The target is a MobC family plasmid mobilization relaxosome protein from Desulfovibrionaceae. Its site comprises two helical stretches and the loop between them, with hydrophobic side chains among polar and charged ones.

Target sequence: MSRDQWIKIRVSEEEKAQFEAKAAAAGMTLADLVRHRLASFRLRKTSTEREALLQLARIGNNLNQIARWVNTYKGGLDTIEVVSRLDAILRELRLR

Starting 91-residue minibinder: SDDEKAKFLAAAIVLLVVIVAKFSKDRKEAIDMIKKVLENNNISVDEAIDGIEKVFKGDESKPLKEAKDAADSLGVSKEELIKILEEVKKQ

This is the structural model for those sequences.
């Protein structure tokens, strides 16, 4: 195991005592506890929120493009393609 | 959030109806296309009318405002959109 790097953090006296007590209660060194918790930590809620925001941004961009196209409406408007795009947007919005 | 999805849904419905009403060859084709899209997505006509009401309520939310602006730009009134959806309901 090649552990030749450092992570250094400042903690209060109370924080240090609490972390050491938790490690002792778990039968671990403090270093093992820290490594275990950081390795298992997941940004699950943040990642899910980011994915939802990206989906809404894509839908918003597609709706904006359709709205701008409507405002400039050039000859040869492909109603079938626009309806297909709106159908796909509605499908994404109805899916859970 | 569910509220944001509802706003995007309302905006997409208004854009659908406005575009199909303005650019379809005739009224029957427009109604058939709208009906098909609503059925494909399990959207009732009453839900679609609620979406039109939400867009025309004057909410400054970006998707709602842009959908209303598109309808206004093409000269399509709230009443015309609702009338089209009532015709879809009759089929």
């Amino acid at each position: 195991m090649s552990r030749d790097q450092w992570i250094k953090i400042r903690v209060s006296e109370e924080e240090k005592a609490q972390f050491e007590a938790k490690a002792a209660a778990a039968g671990m060194t403090l270093a093992d506890l820290v490594r275990h918790r950081l390795a298992s930590f997941r940004l699950r809620k943040t990642s899910t929120e980011r994915e939802a925001l990206l989906q809404l941004a894509r839908i918003g961009n597609n709706l904006n493009q359709i709205a701008r196209w409507v405002n400039t409406y050039k000859g040869g408007l492909d109603t079938i393609e626009v309806v297909s795009r709106l159908d796909a947007i509605l499908r994404e919005l109805r899916l859970r | 959030s569910d509220d944001e999805k509802a706003k995007f849904l309302a905006a997409a419905i208004v854009l659908l109806v406005v575009i199909v009403a303005k650019f379809s060859k005739d009224r029957k084709e427009a109604i058939d296309m709208i009906k098909k899209v609503l059925e494909n997505n399990n959207i009732s006509v009453d839900e679609a009318i609620d979406g039109i009401e939400k867009v025309f309520k004057g909410d400054e939310s970006k998707p709602l405002k842009e959908a209303k602006d598109a309808a206004d730009s093409l000269g399509v009134s709230k009443e015309e959109l609702i009338k089209i959806l009532e015709e879809v309901k009759k089929q």

All structures and changes in binding here were computed, not measured. Each trial made substitutions in the incumbent, the best binder so far.

Trial 1 made Leu15Lys + Phe23Tyr + Leu74Asp. In binder helix 1, Leu15 lay against target Leu86 and Phe23 grazed target Thr79; in helix 4, Leu74 met target Val70. After these substitutions, the binder was predicted to hold the target more loosely than the incumbent did. No reliable pose emerged, but putting charges in place of two interface leucines was a plausible cause.

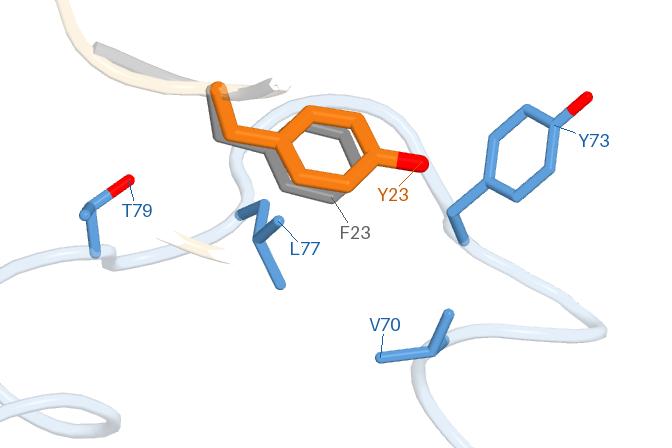
Phe23Tyr is overlaid on the earlier pose near target Val70, Tyr73, Leu77 and Thr79, with the old side chain gray, the new one orange and target residues blue. Dashes in these pictures mark polar contacts in a single prediction; the description keeps to bonds found in a majority of the models.

Trial 2 made Glu4Gln + Ile19Val in helix 1, where Glu4 touched target Leu56 and Ile19 touched target Val70 and Val82. By the model's reckoning, the variant was a stronger binder, and it became the incumbent. Val19 kept both partners, Gln4 had no persistent contact, and binder Lys5 reached target Leu93. The smaller valine may have fitted better, though neither substitution was tested alone.

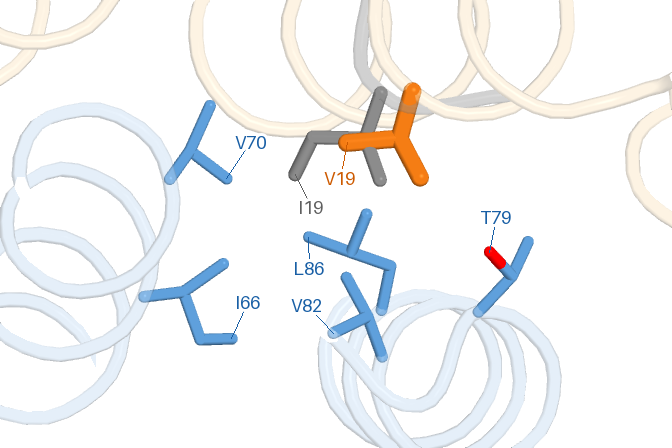
Ile19Val is shown with target Val70, Val82 and Leu86.

Trial 3 combined Asp3Glu + Phe23Tyr + Val37Ile + Pro63Asn. Phe23 by now lay against target Lys74, Gly75, Leu77 and Thr79, and Val37 in helix 2 met target Asp87; Asp3 and Pro63 had no lasting partners. Interaction was predicted to be favoured, and all four were kept. Tyr23 hydrogen-bonded to the backbone of target Lys74, and Asn63 in helix 4 to target Asn64 and the Gly60 backbone. Glu3 and Ile37 made little or no contact, so the new hydrogen bonds seemed the likeliest explanation.

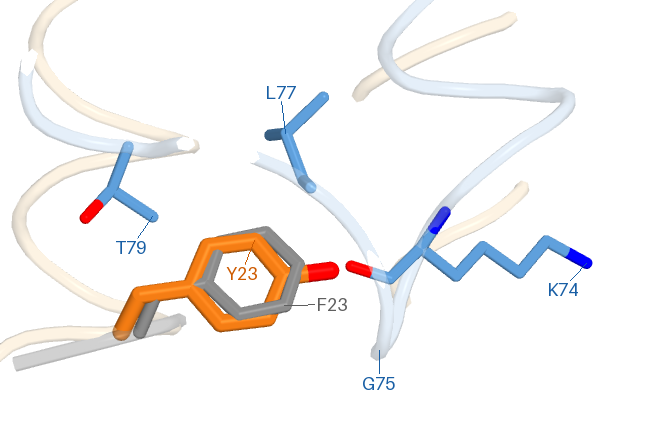
Phe23Tyr is shown with target Lys74, Gly75, Leu77 and Thr79.

Trial 4 made Val19Leu + Arg27Ile + Ile37Ala. Val19 sat among target Val70, Leu77, Thr79 and Val82, Arg27 had no regular partner, and Ile37 brushed target Val83, Asp87 and Leu90. Set against the incumbent, the variant was predicted to bind far more weakly. Leu19 exchanged target Leu77 for Val83, and Ala37 only skimmed target Asp87. Leucine may have fitted poorly, while the other substitutions could have unsettled helix 2.

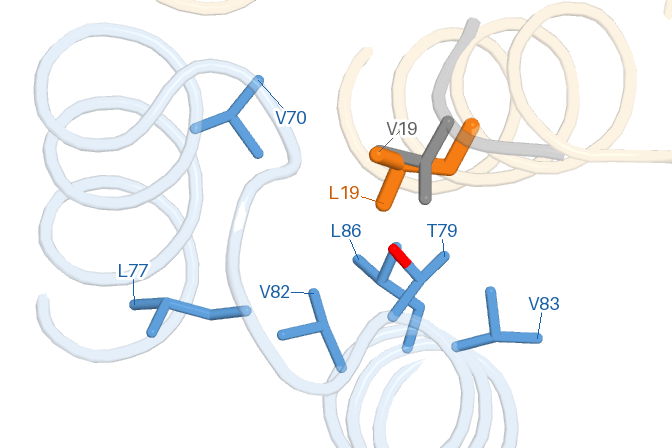
Val19Leu is shown with target Val70, Leu77, Thr79, Val82 and Val83.

Trial 5 made Ala12Val + Leu15Ile + Ala70Leu. Ala12 touched target Leu90, Leu15 touched target Ala67 and Leu86, and binder Ala70 faced target Val70. The predicted effect was strongly affinity-reducing. Val12 added target Leu63 and Leu86, and Leu70 added target Asn71, but Ile15 lost target Ala67 and binder Leu74 lost target Val70. Extra bulk at the alanine positions may have wedged the helices apart.

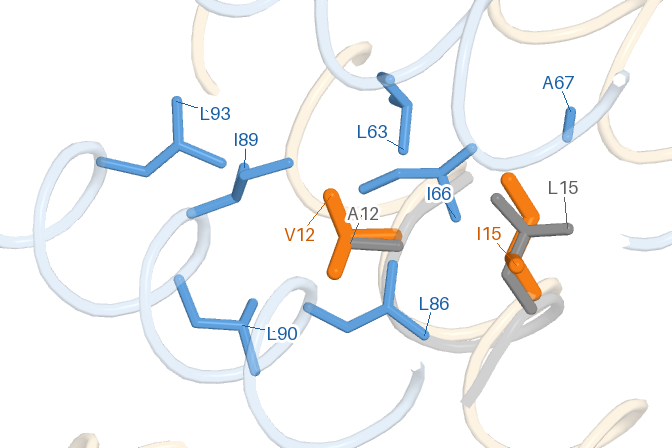
Ala12Val + Leu15Ile is shown with target Leu63, Ala67, Leu86 and Leu90.

Trial 6 made Gln4Met alone, replacing a residue that only grazed target Leu56. Afterwards, the modelled binder held on more tightly, and it became the incumbent. Met4 settled against that leucine, probably because a flexible nonpolar side chain covers a hydrophobic surface better than an amide does.

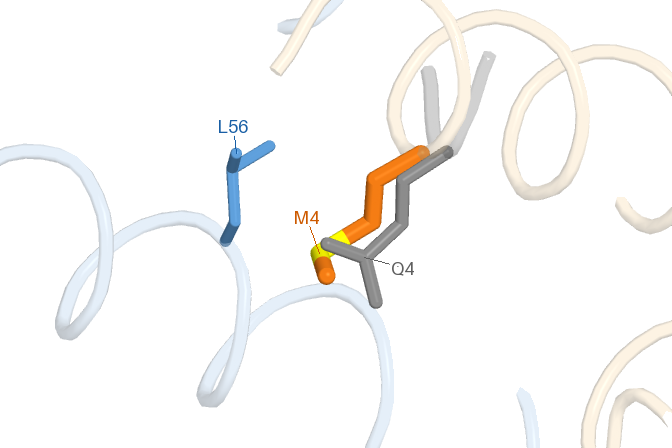
Gln4Met is shown with target Leu56.

Trial 7 combined Ala12Val + Tyr23Leu + Asn63Glu + Glu66Ser. Ala12 met target Leu90, Tyr23 and Asn63 made their hydrogen bonds from trial 3, and Glu66 touched target Asn64 and formed a salt bridge with target Arg68. The model rated the variant a far weaker binder. Those polar links vanished, although Ser66 hydrogen-bonded to target Asn64 and the Leu23 backbone to target Thr79. The replacements probably compensated poorly, and Val12, again touching more residues, may have crowded the interface.

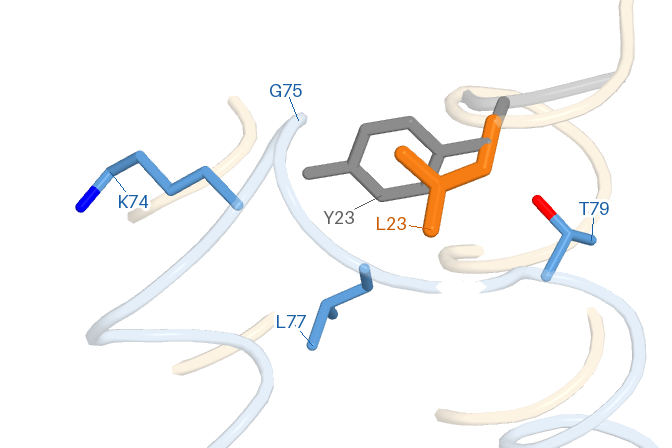
Tyr23Leu is shown with target Lys74, Leu77 and Thr79.

Trial 8 made Phe8Ile + Asn40Arg + Lys62Gln. Phe8 spanned target Leu56, Ile59, Gly60, Leu63 and Leu93, Asn40 had no stable contact, and Lys62 touched target Asn64 near the positively charged target Arg68. Computed interaction was favoured, and the variant took over as incumbent. Arg40 in helix 2 formed a salt bridge with target Asp87, despite lying near target Arg91, while Ile8 retained target Leu56, Gly60 and Leu93. The new charge pair and relief of repulsion at position 62 may both have helped, but neither was isolated.

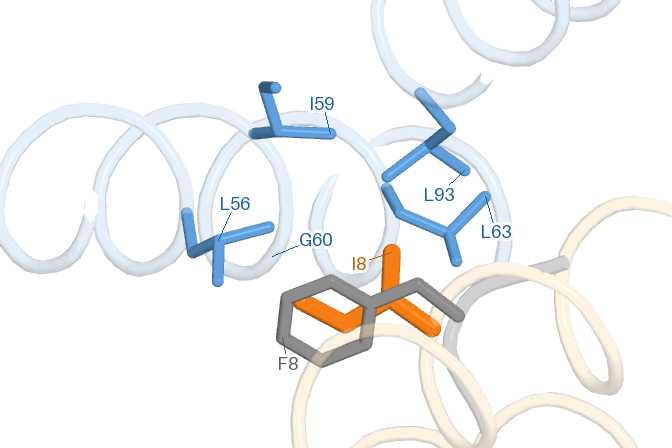
Phe8Ile is shown with target Leu56, Ile59, Gly60, Leu63 and Leu93.

Trial 9 made Ile43Glu in a binder loop, where the isoleucine rested on target Leu90 and Arg94. Variant and incumbent were predicted to bind about equally, so the incumbent stayed. Glu43 found no lasting partner, and binder Glu47 lost its salt bridge to target Arg94, which binder Asn42 now leaned against. The lost contacts apparently mattered little or were compensated.

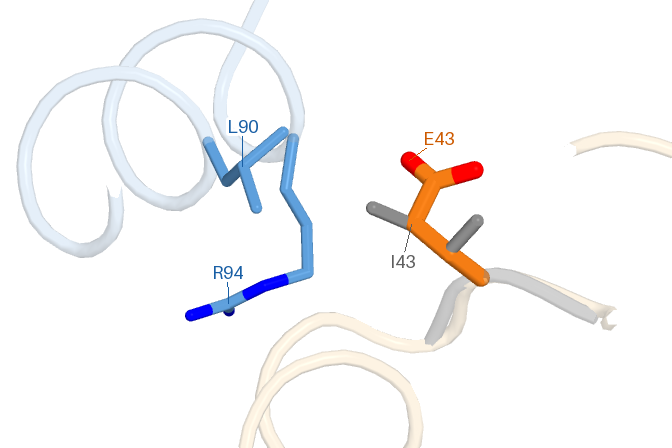
Ile43Glu is shown with target Leu90 and Arg94.

Trial 10 made Arg40Asp + Asn41Leu. Arg40 paired with target Asp87; Asn41 hydrogen-bonded to that aspartate, touched target Leu90, and made backbone-mediated bonds with target Arg91 and Arg94. The pair was computed to be sharply affinity-reducing. The binder could not be placed with confidence, but an acid facing target Asp87 and the loss of the asparagine's amide probably dismantled this polar network.

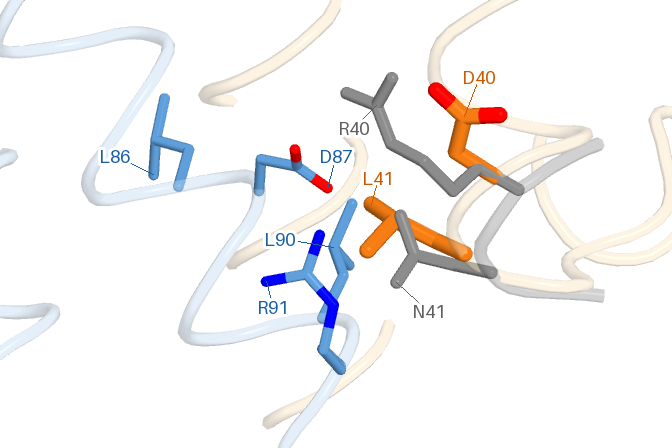
Arg40Asp + Asn41Leu is overlaid on the earlier pose near target Asp87, Leu90 and Arg91.

Trial 11 combined Leu9Met + Ala11Leu + Ile37Leu + Gln62Asn. Leu9 rested on target Leu93. The others made glancing contacts: Ala11 with target Leu63, Ile37 with target Val83, Asp87 and Leu90, and Gln62 with target Asn64 and Arg68. With these substitutions, the predicted hold was far looser. There was no dependable pose to explain why, and crowding by Leu11 was only one possibility.

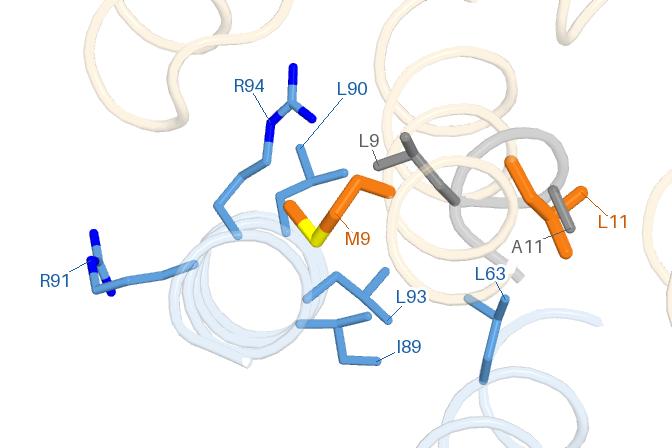
Leu9Met + Ala11Leu is overlaid on the earlier pose near target Leu63, Leu90 and Leu93.

Trial 12 made Met4Ser + Ile8Phe + Leu15Met + Leu16Ser along helix 1. Met4 touched target Leu56 and Ala57; Ile8, target Leu56, Gly60 and Leu93; Leu15, target Leu63, Ala67 and Leu86; and Leu16, target Leu86. By the model's estimate, this was a much weaker binder. Phe8 regained its earlier contacts and Met15 stayed engaged, but both serines scarcely reached the target. Lost hydrophobic cover at positions 4 and 16 was the likely cost.

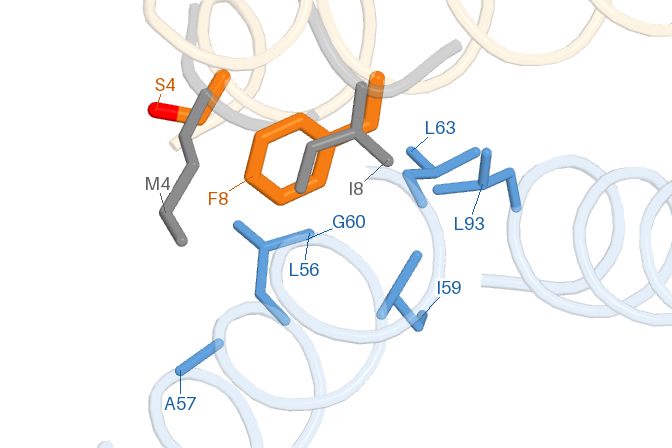
Met4Ser + Ile8Phe is shown with target Leu56, Ala57, Leu63 and Leu93.

Trial 13 made Leu9His + Leu15Ile + Tyr23Phe. Leu9 met target Leu93, Leu15 met target Leu63, Ala67 and Leu86, and Tyr23 bonded to the target Lys74 backbone. Interaction was predicted to be disfavoured. His9 and Ile15 kept the same partners, but Phe23, lacking the hydroxyl, lost the hydrogen bond, and binder Asn42 and Glu47 lost their links to target Arg94. These losses may have contributed, as may a poorer fit at position 9 or 15.

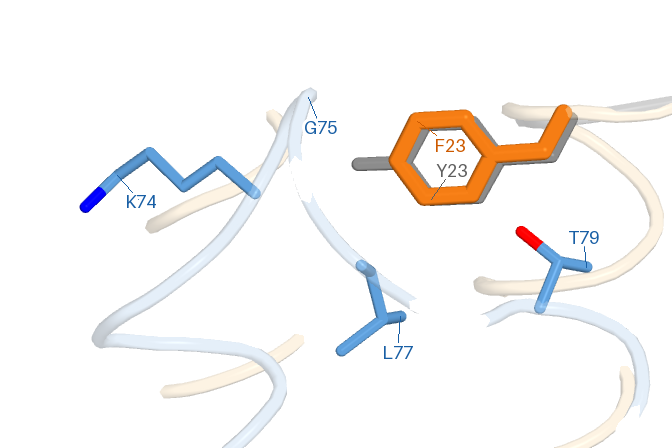
Tyr23Phe is shown with target Lys74, Gly75, Leu77 and Thr79.

Trial 14 made Val19Leu alone, where the valine touched target Val70 and Val82. Compared with the incumbent, the variant bound more weakly in the model. Leu19 kept both partners, while binder Tyr23 shifted its packing from target Lys74 to Gly75. The longer side chain may have nudged its neighbour, consistent with the earlier gain when isoleucine gave way to valine.

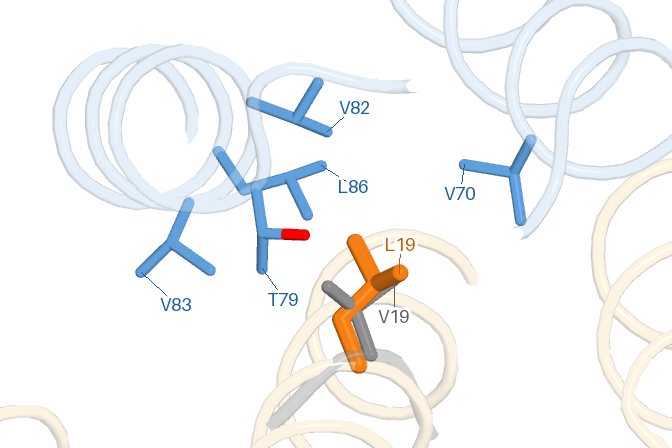
Val19Leu is shown with target Val70, Thr79 and Val82.

Trial 15 made Lys5Met + Ile37Tyr + Asn41Tyr. Lys5 touched target Leu56 and Leu93, bonding to the latter's backbone; Ile37 brushed target Val83, Asp87 and Leu90; and Asn41 held its network around target Asp87. The predicted effect was roughly affinity-neutral, and the incumbent stayed. Both tyrosines lay against the target, and Tyr41 still hydrogen-bonded to target Asp87, but Met5 lost target Leu93. Gains and losses may have cancelled.

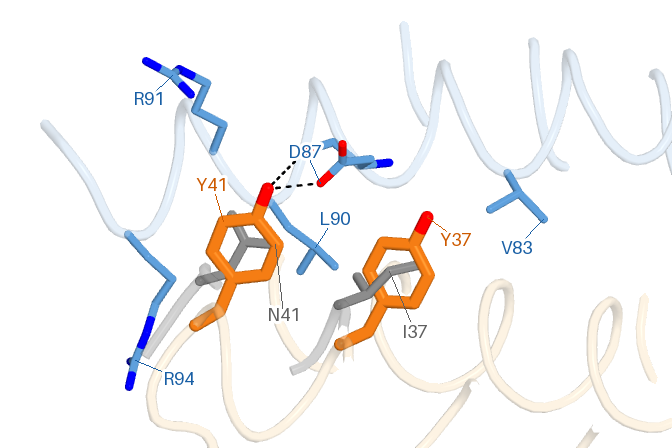
Ile37Tyr + Asn41Tyr is shown with target Val83, Asp87, Leu90, Arg91 and Arg94.

Trial 16 made Leu15Phe + Glu66Met + Leu74Glu. Leu15 touched target Leu63, Ala67 and Leu86, Glu66 paired with target Arg68, and Leu74 covered target Val70 and Lys74. After the change, the binder was expected to hold on far more loosely. Phe15 kept the same partners, but the salt bridge disappeared and Glu74 only grazed target Lys74. Binder Tyr23 and Ser73 also lost hydrogen bonds, suggesting that the interface had loosened near the target loop.

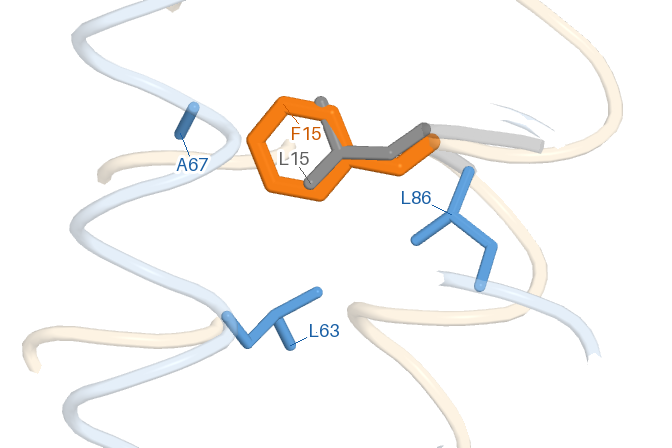
Leu15Phe is shown with target Leu63, Ala67 and Leu86.

Trial 17 made Lys5Arg + Glu66His + Leu74Phe. Lys5 lay on target Leu56 and Leu93, Glu66 on target Asn64 and Arg68, and Leu74 on target Val70 and Lys74. The model judged the variant a weaker binder. Phe74 kept its partners, Arg5 kept the backbone bond to target Leu93 but not the packing, and His66 lost target Arg68. The missing salt bridge was a plausible cause, shared with trials 7 and 16 but never isolated.

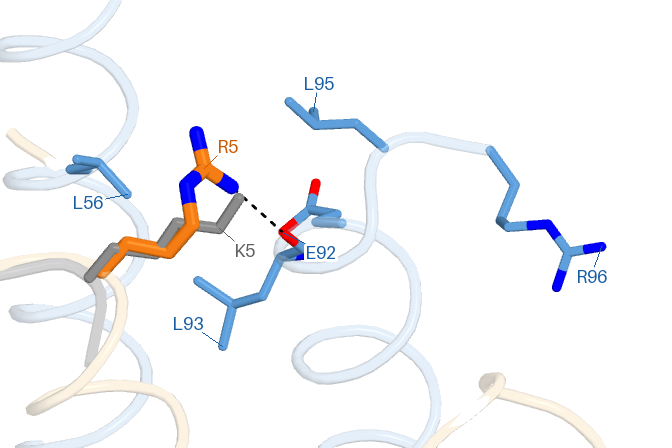
Lys5Arg is shown with target Leu56, Leu93 and Arg96.

The best design overall came from trial 8 and was predicted to bind far better than the start, with a confidently modelled interface. It carried Asp3Glu + Glu4Met + Phe8Ile + Ile19Val + Phe23Tyr + Val37Ile + Asn40Arg + Lys62Gln + Pro63Asn.

Final sequence: SDEMKAKILAAAIVLLVVVVAKYSKDRKEAIDMIKKILERNNISVDEAIDGIEKVFKGDESQNLKEAKDAADSLGVSKEELIKILEEVKKQ

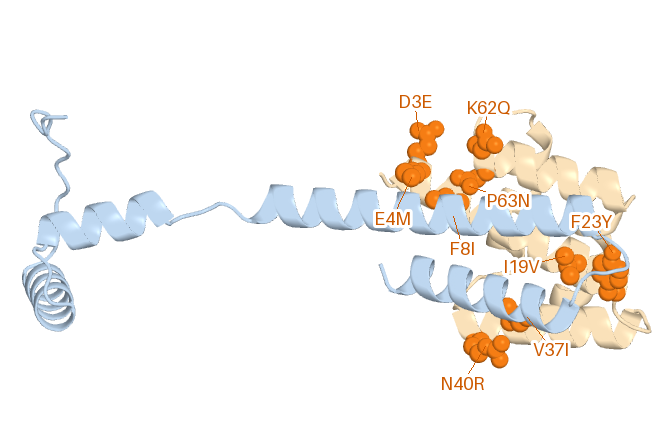
The final complex is shown with the target pale blue, the binder pale orange and side chains that differ from the start as orange spheres.

For this target, the predictions favoured a nonpolar face on binder helix 1. Met4 covered target Leu56, Ile8 and Leu9 met target Leu93, Leu15 and Leu16 met target Leu86, and the compact Ala12 and Val19 fitted against target Leu90 and Val70, respectively. Single substitutions supported methionine over glutamine at position 4 and valine over leucine at 19; the other preferences were inferred from combined changes.

Around that face, the predictions favoured Tyr23 bonding to the target Lys74 backbone, Asn63 bonding to target Gly60 and Asn64, Glu66 opposite target Arg68, and a nonpolar Leu74 against target Val70. Target Asp87 was well matched by Arg40 and a hydrogen-bonding side chain at binder position 41, while position 43 tolerated glutamate. On the binder, the predictions argued against extra bulk at 12 or 19, serine at 4 or 16, charge at 15 or 74, and removing the polar partners of target Asp87 and Arg68.